Q: How does a binder grip a surface where small nonpolar patches lie among charged and hydroxyl side chains? The target is a YjbQ family protein from a Chloroflexota bacterium, and the binder is a nanobody, numbered sequentially.

Target: MTVRHEKITVPTTMREETIDITPRVKAAVTRAKVHEGFVAVTVAHTTAAVFVNENADPDVQKDLLTALERMVPRDAKYAHAEGNGPAHVKAVLVGNSVTLAIRNAEVELGTWQGLYFVELDGPRERTATITVIGD

Starting nanobody: EVQLVESGGGLVQTGDSLRLSCAASGSDLSSSMTAWFRQAPGKQRELVARVDWKGIPSYADFAKVRFTISRDTAKQTVYLQMSSLRPEDTAVYYCAVFDVTGDYWGQGTQVTVSS

Folding the sequences together gives this model.
């Protein structure tokens, strides 16, 4: 059984944005030489997150950010002293990890799926960890 | 092994232009994410510009109008064209390549903009 960890840098330019990290995750699986197992992508940051969504129409990610803003408005009052309370809440709503199956040496993604990092309090130099486990 | 060497920095005056170059060896830039960062004395390193995995550029707010990132995949070189330089642009500029094998950083090139 193989267990491999890889830390990747995700450089962000905007307060909020999504970045397609699918190529880096697929390459980590290929490099690990795992044929059957799991890949997990985790974010240790409290104001960033990861998710799987449609990778064909970029407006889907724009709609996600718009909906998150409606649910957690930046201009409402929050108790967090640093002023980035909405980013913390949105990060929890999206989640800090994604796990995908590995089958036949490939990450199991549907035709329309991609894996994204979301920045919620940028710009920042962010990181994510890719963990590959299997045979 | 991926290696990055920056060049093109120097001392210039306010309003001048500079073109920074980053020669990359051991990486396929056509399938990498590339970026320029800068670090002024006493400050944290900050992203200047990025080209994502699809080849689409993005810029920090301070750079959107005055700077252009590009790459020449035949020469395996990343560029940062800087125009209308200001004293606040004074920093060490770093090239970075995020390819499928890992994250790679250059040693930096100094840009100094006098008033």
């Amino acid at each position: 059984m193989t267990v491999r960890h890889e830390k990747i840098t995700v450089p962000t330019t905007m307060r909020e944005e999504t970045i397609d990290i699918t190529p880096r995750v697929k390459a980590a699986v290929t490099r690990a030489k795992v044929h059957e197992g799991f890949v997990a992508v985790t974010v240790a940051h409290t104001t960033a997150a990861v998710f799987v969504n449609e990778n064909a129409d970029p407006d889907v990610q724009k709609d996600l950010l718009t909906a998150l803003e409606r649910m957690v408005p930046r201009d409402a009052k929050y108790a967090h002293a640093e002023g980035n309370g909405p980013a913390h809440v949105k990060a929890v709503l999206v989640g800090n990890s994604v796990t995908l199956a590995i089958r036949n040496a490939e990450v199991e993604l549907g035709t329309w799926q991609g894996l994204y990092f979301v920045e919620l309090d940028g710009p920042r130099e962010r990181t994510a960890t890719i963990t590959v486990i299997g045979d | 092994e991926v290696q990055l060497v920056e060049s093109g920095g120097g001392l210039v005056q306010t309003g001048d232009s500079l073109r920074l170059s980053c020669a990359a060896s051991g990486s396929d830039l056509s399938s990498s994410m590339t970026a320029w960062f800068r670090q002024a004395p006493g400050k944290q390193r900050e992203l200047v510009a990025r080209v994502d995995w699809k080849g689409i550029p993005s810029y920090a707010d301070f750079a959107k109008v005055r700077f252009t990132i590009s790459r020449d995949t035949a020469k395996q070189t990343v560029y940062l064209q800087m125009s209308s330089l200001r004293p606040e642009d004074t920093a060490v500029y770093y090239c970075a390549v995020f390819d499928v094998t890992g994250d790679y950083w250059g040693q930096g090139t100094q840009v100094t903009v006098s008033s």

A: It has to cover the nonpolar patches while giving polar partners to the groups it buries. All structures and binding effects here come from computation, not from experiment.

Q: What does K54A/Y59I/F98M/D103S do to the nanobody?

A: It is predicted to weaken binding greatly, leaving no reliable pose. In CDR3, Phe98 lies against target Thr9 and Pro11, while Asp103 hydrogen-bonds to target Thr9 and pairs with Arg24. Losing that ring and charge may matter more than altering the peripheral CDR2 residues.

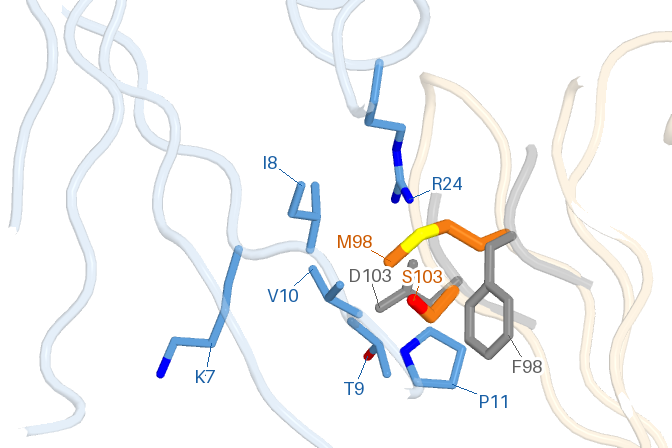
F98M and D103S overlaid on the parent pose near target Thr9, Pro11 and Arg24, with old side chains gray, new ones orange and target residues blue. In every panel, a dashed line is a polar contact in that particular model; the text counts only contacts that most of the models share.

Q: And F98L/V100Y?

A: Predicted binding is sharply reduced, with no dependable placement. Leucine lacks the flat face of Phe98, and tyrosine may be too large where Val100 meets Ala27 on the target helix.

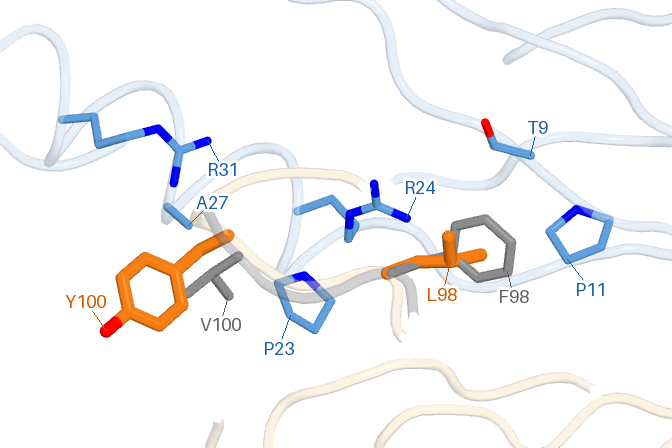
F98L and V100Y with target Thr9, Pro11, Ala27 and Arg31.

Q: What about R50I/Y59F in CDR2?

A: The pair is computed to be unfavorable, and the pose is uncertain. Arg50 forms a salt bridge with target Glu17 and a hydrogen bond to the target's Pro11 backbone. Isoleucine can supply neither.

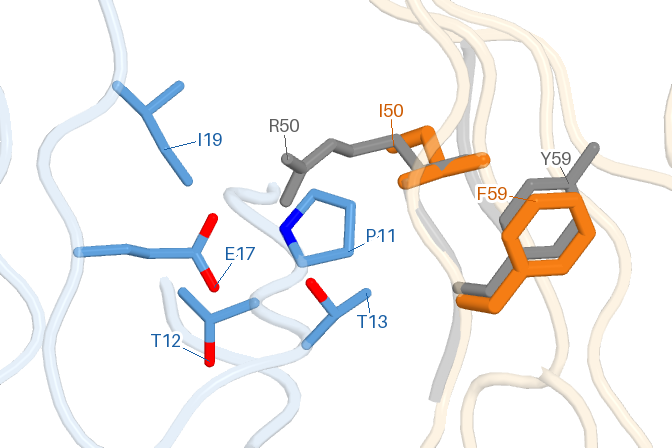
R50I and Y59F with target Pro11, Thr13 and Glu17.

Q: How does S32A/S58A fare?

A: It is strongly unfavorable in the predictions, and no clear complex emerges. Ser32 in CDR1 has no steady contact, so the likelier cause is losing the hydrogen bond from Ser58 to target Thr13.

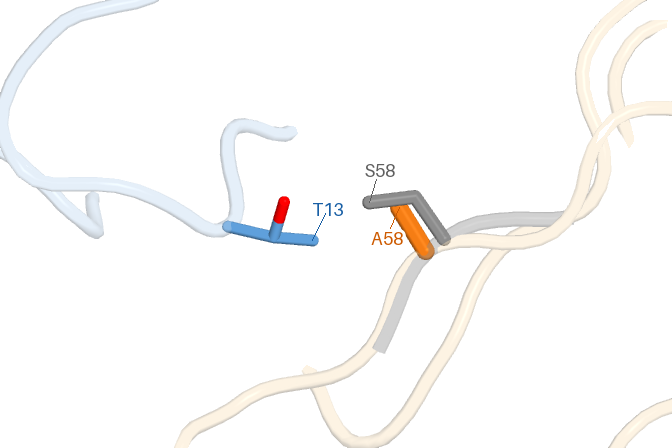
S58A with target Thr13.

Q: What follows from V100Y/T101W/G102L/D103L?

A: Predicted binding falls steeply, without a trustworthy pose. The added bulk may crowd CDR3 against the target helix, and leucine cannot reproduce the polar bonds of Asp103.

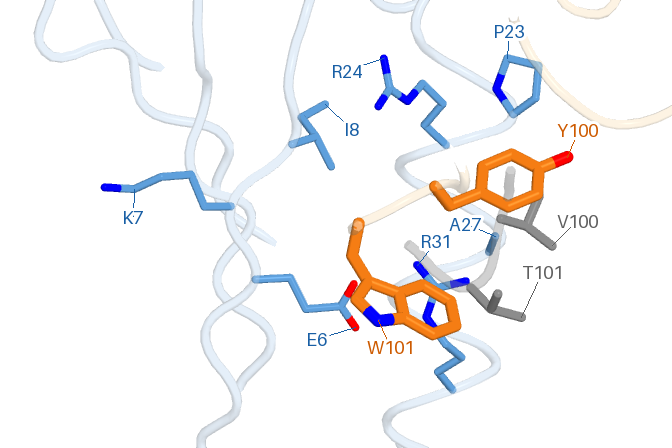
V100Y and T101W with target Arg24, Ala27 and Arg31.

Q: And Y59T/V100R?

A: This is predicted to weaken binding severely, and the placement is unresolved. Tyr59 only grazes target Thr13, but arginine replacing Val100 would bring positive charge near target Arg24 and Arg31, plausibly repelling them.

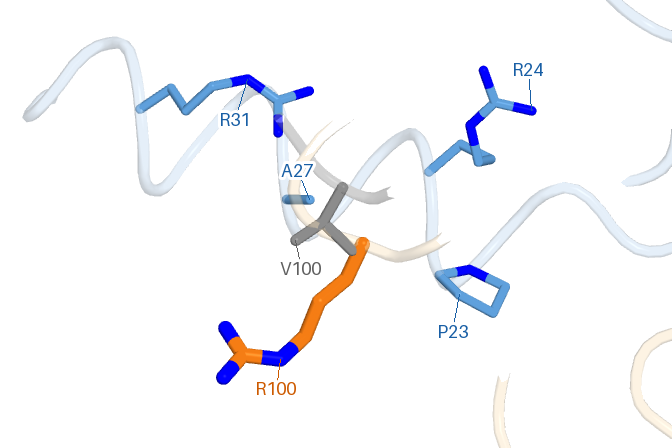
V100R with target Arg24, Ala27 and Arg31.

Q: What does M33L/W53Y/P57A/T101S do?

A: It is predicted to strengthen binding and becomes the parent sequence. Residue 33 shifts from target Pro11 to Arg24, and the smaller ring at 53 trades target Arg24 for Asp20 while keeping Pro23. Ala57 and Ser101 touch little or nothing.

Ser58 gains a hydrogen bond to target Glu17, and Val100 reaches target Glu6 and Ala28, although CDR3 loses hydrogen bonds involving backbone. The binder seems to settle differently, with no single substitution taking the credit.

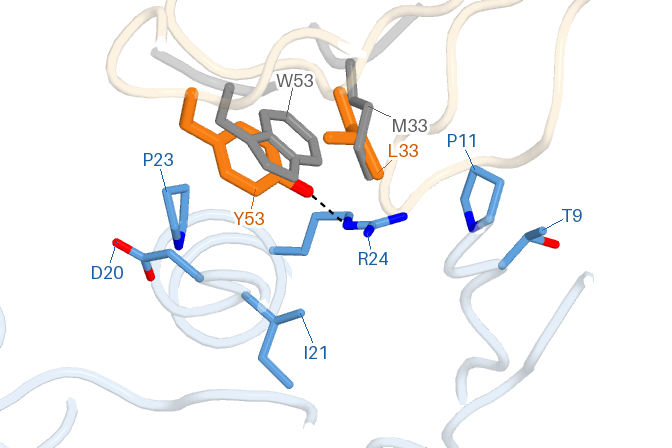
W53Y and M33L with target Pro11, Asp20, Pro23 and Arg24.

Q: What about L33I/R50K/Y53W/S101N?

A: Predicted binding is greatly reduced. Lys50 keeps arginine's polar partners, but Ile33 leaves target Arg24, and Trp53 lacks tyrosine's contact with target Pro23. The new contacts of Ser58 and Val100 vanish, and restored bonds from CDR3 to target Arg24 apparently do not compensate.

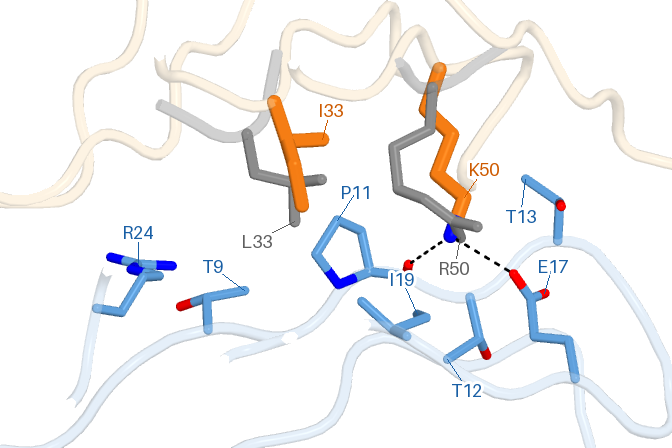
R50K and L33I with target Pro11, Glu17, Ile19 and Arg24.

Q: And S31L/D99L?

A: The pair is computed to be favorable and joins the parent sequence. Residue 31 skims target Pro23 before and after, while Leu99 brushes target Ile8 as well as Arg24. Extra nonpolar surface at the rim may help, but such faint contacts explain little.

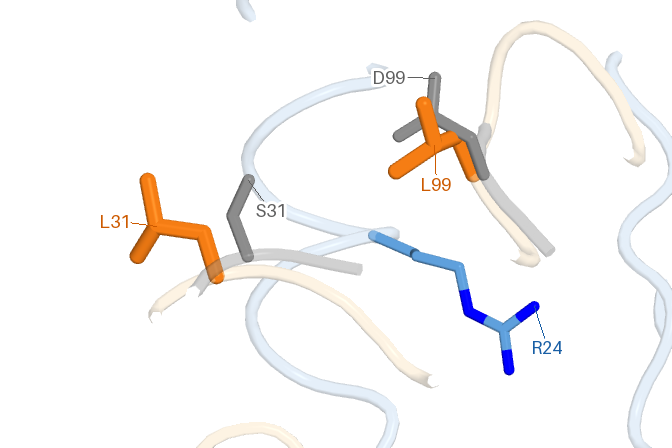
D99L and S31L with target Arg24.

Q: What comes of S32A/F98Y?

A: Predicted binding is essentially unchanged, so the parent sequence stays. Tyr98 covers target Thr9 and Pro11 as phenylalanine does, Ala32 makes no steady contact, and Val100 exchanges target Ile8 for Arg24.

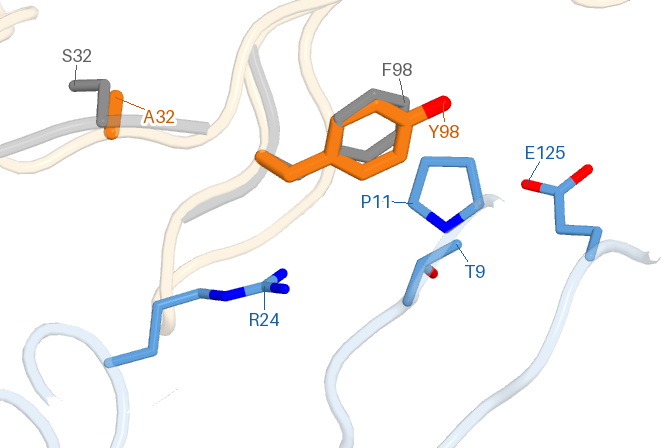
F98Y and S32A with target Thr9, Pro11 and Arg24.

Q: How about L33E/Y53K/S58F/V100R?

A: It is predicted to weaken binding drastically, with no credible pose. Charges replace three side chains that cover nonpolar parts of the target, and Phe58 cannot hydrogen-bond to target Thr13 or Glu17.

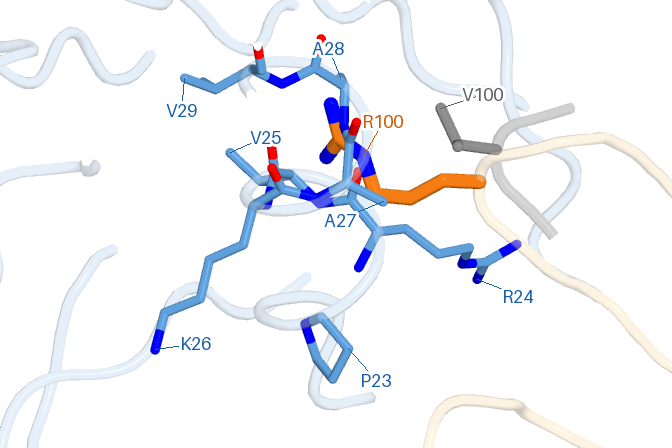
V100R overlaid on the parent pose near target Arg24, Ala27 and Ala28.

Q: And Y53N/S58T/S101F/D103S?

A: This is computed to be highly unfavorable, and the docking is uncertain. Asparagine removes the ring lying over target Pro23, and Ser103 may be too short to reach target Thr9. Thr58 keeps a hydroxyl, but its own effect is not isolated.

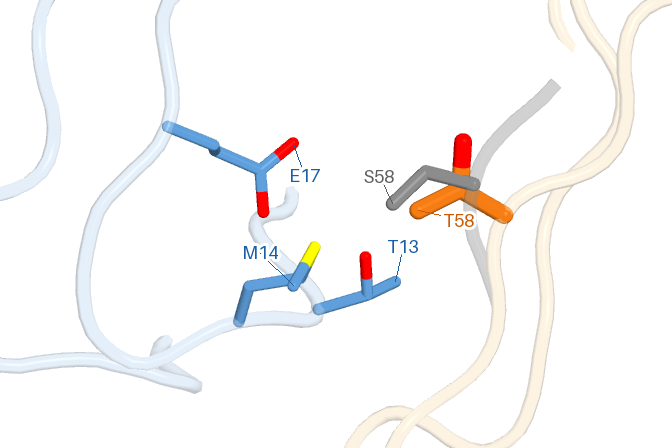
S58T with target Thr13, Met14 and Glu17.

Q: What does D52R/F98V do?

A: Predicted binding is far weaker, and no firm pose remains. Arginine in CDR2 might seem suited to nearby target Asp20, but it could crowd its neighbors, and valine probably covers target Thr9 and Pro11 less well than a ring.

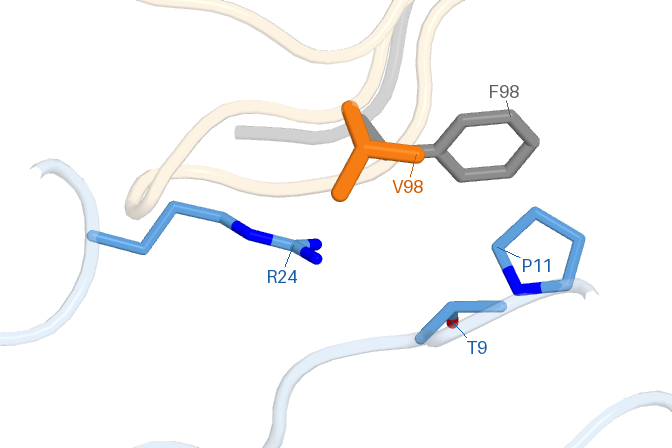
F98V overlaid on the parent pose near target Thr9 and Pro11.

Q: And K54D/V100D?

A: Predicted binding is heavily reduced, with no settled placement. In this parent sequence, Lys54 pairs with target Asp20 and hydrogen-bonds to the target's Asn55 backbone, so aspartate likely turns attraction into repulsion. Asp100 would put charge against target Ile8, Ala27 and Ala28, near Glu6.

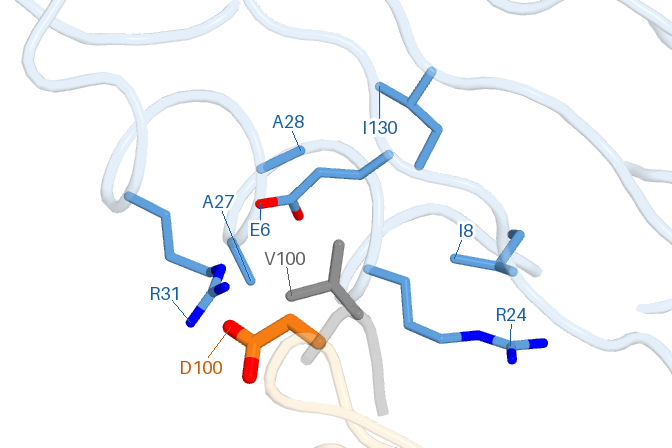
V100D with target Glu6, Ile8, Ala27 and Ala28.

Q: What about T34M/F98Y?

A: Predicted binding is improved, and both enter the parent sequence. Tyr98 retains target Thr9 and Pro11, and Leu31 now rests against target Pro23, although Asp52 approaches the like-charged target Asp20. Residue 34 in CDR1 has no steady contact either way. Since F98Y gives no gain alongside S32A, Met34 may help indirectly, perhaps by supporting the loop.

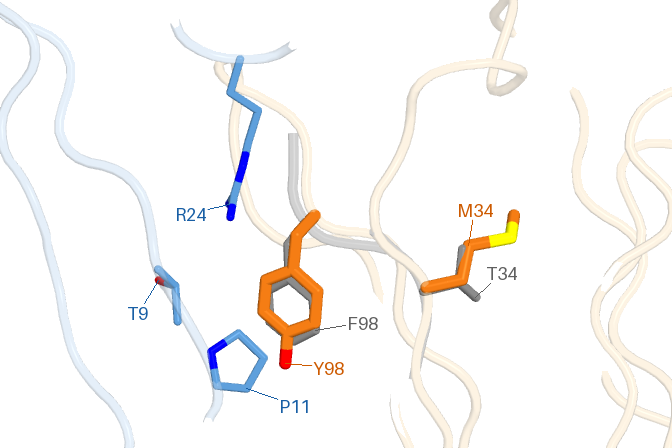
F98Y and T34M with target Thr9, Pro11 and Arg24.

Q: What happens with L99D/S101T?

A: Restoring these starting residues is predicted to weaken binding. Residue 99 still only grazes target Arg24, while Thr101 contacts target Arg31 more fully. Leu33 moves from target Pro11 to Ile19 and Arg24. These contacts do not clearly explain the loss.

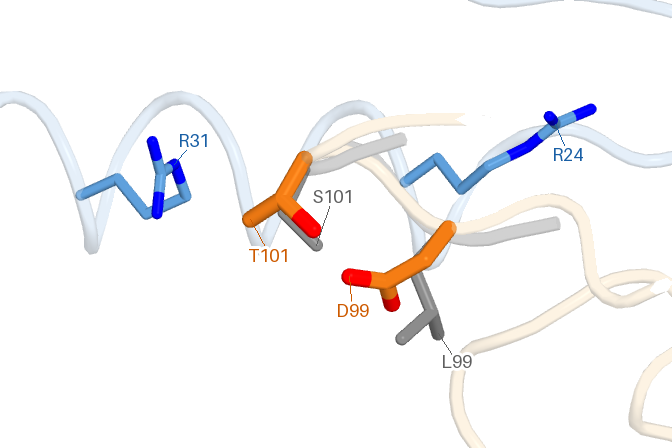
S101T and L99D with target Arg24 and Arg31.

Q: And D52G/Y53M/S58W/L99F?

A: The set is computed to be very unfavorable, without a convincing pose. Gly52 removes a like charge near target Asp20, but Met53 cannot keep tyrosine's hydrogen bond to that residue. Tryptophan probably overfills the polar spot where Ser58 meets target Thr13 and Glu17.

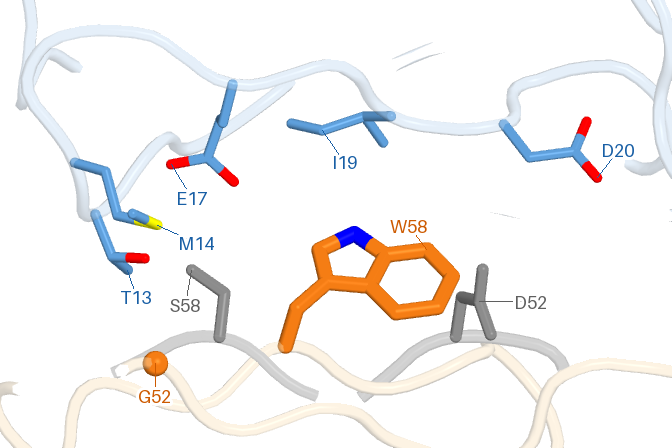
S58W and D52G with target Thr13, Glu17 and Asp20.

Q: What does R50E/Y53F do?

A: It is predicted to weaken binding greatly, and the pose is ill-defined. Glu50 would face target Glu17 with the same charge, and Phe53 lacks the hydroxyl for bonding to target Asp20.

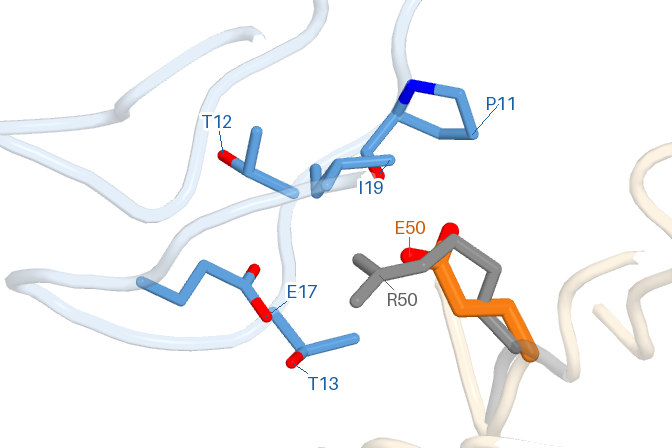
R50E overlaid on the parent pose near target Pro11, Glu17 and Ile19.

Q: Which design comes out best overall?

A: The one carrying S31L/M33L/T34M/W53Y/P57A/F98Y/D99L/T101S. Its predicted binding is greatly improved over the start, and its modelled interface is confident.

Final nanobody: EVQLVESGGGLVQTGDSLRLSCAASGSDLSLSLMAWFRQAPGKQRELVARVDYKGIASYADFAKVRFTISRDTAKQTVYLQMSSLRPEDTAVYYCAVYLVSGDYWGQGTQVTVSS

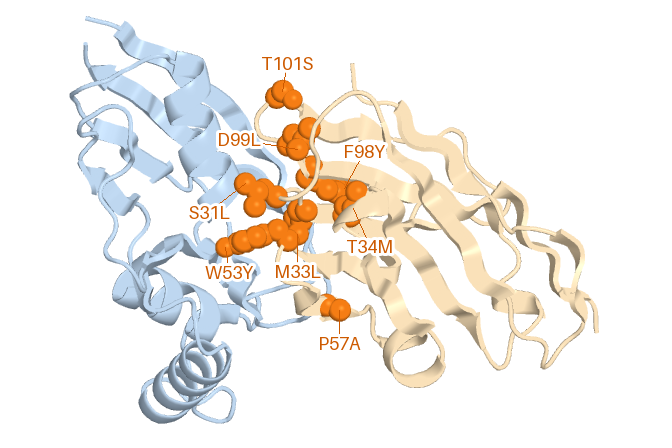
The final complex, with the target pale blue, the binder pale orange and side chains that differ from the start as orange spheres.

Q: What does this target want from a binder?

A: The predictions favor a CDR2 that complements the target's acidic residues: Arg50 facing Glu17, Lys54 facing Asp20, a small hydroxyl at 58 for Thr13 and Glu17, and Tyr53 bonding to Asp20 while covering Pro23.

In CDR3, they favor phenylalanine or tyrosine at 98 over target Thr9 and Pro11, compact nonpolar Val100 against target Ala27 and Ala28, and Asp103 bonding to target Thr9. The binder's Leu33 and framework Leu47 also cover target Pro11, and its Leu31 meets target Pro23. Met34 and Leu99 accompany predicted gains despite little direct contact.

They disfavor acidic residues at binder positions 50 and 54, bulk or charge at 100, losing the ring at 53 or 98, and replacing Ser58. Because every step combines substitutions, these preferences for individual positions remain inferences.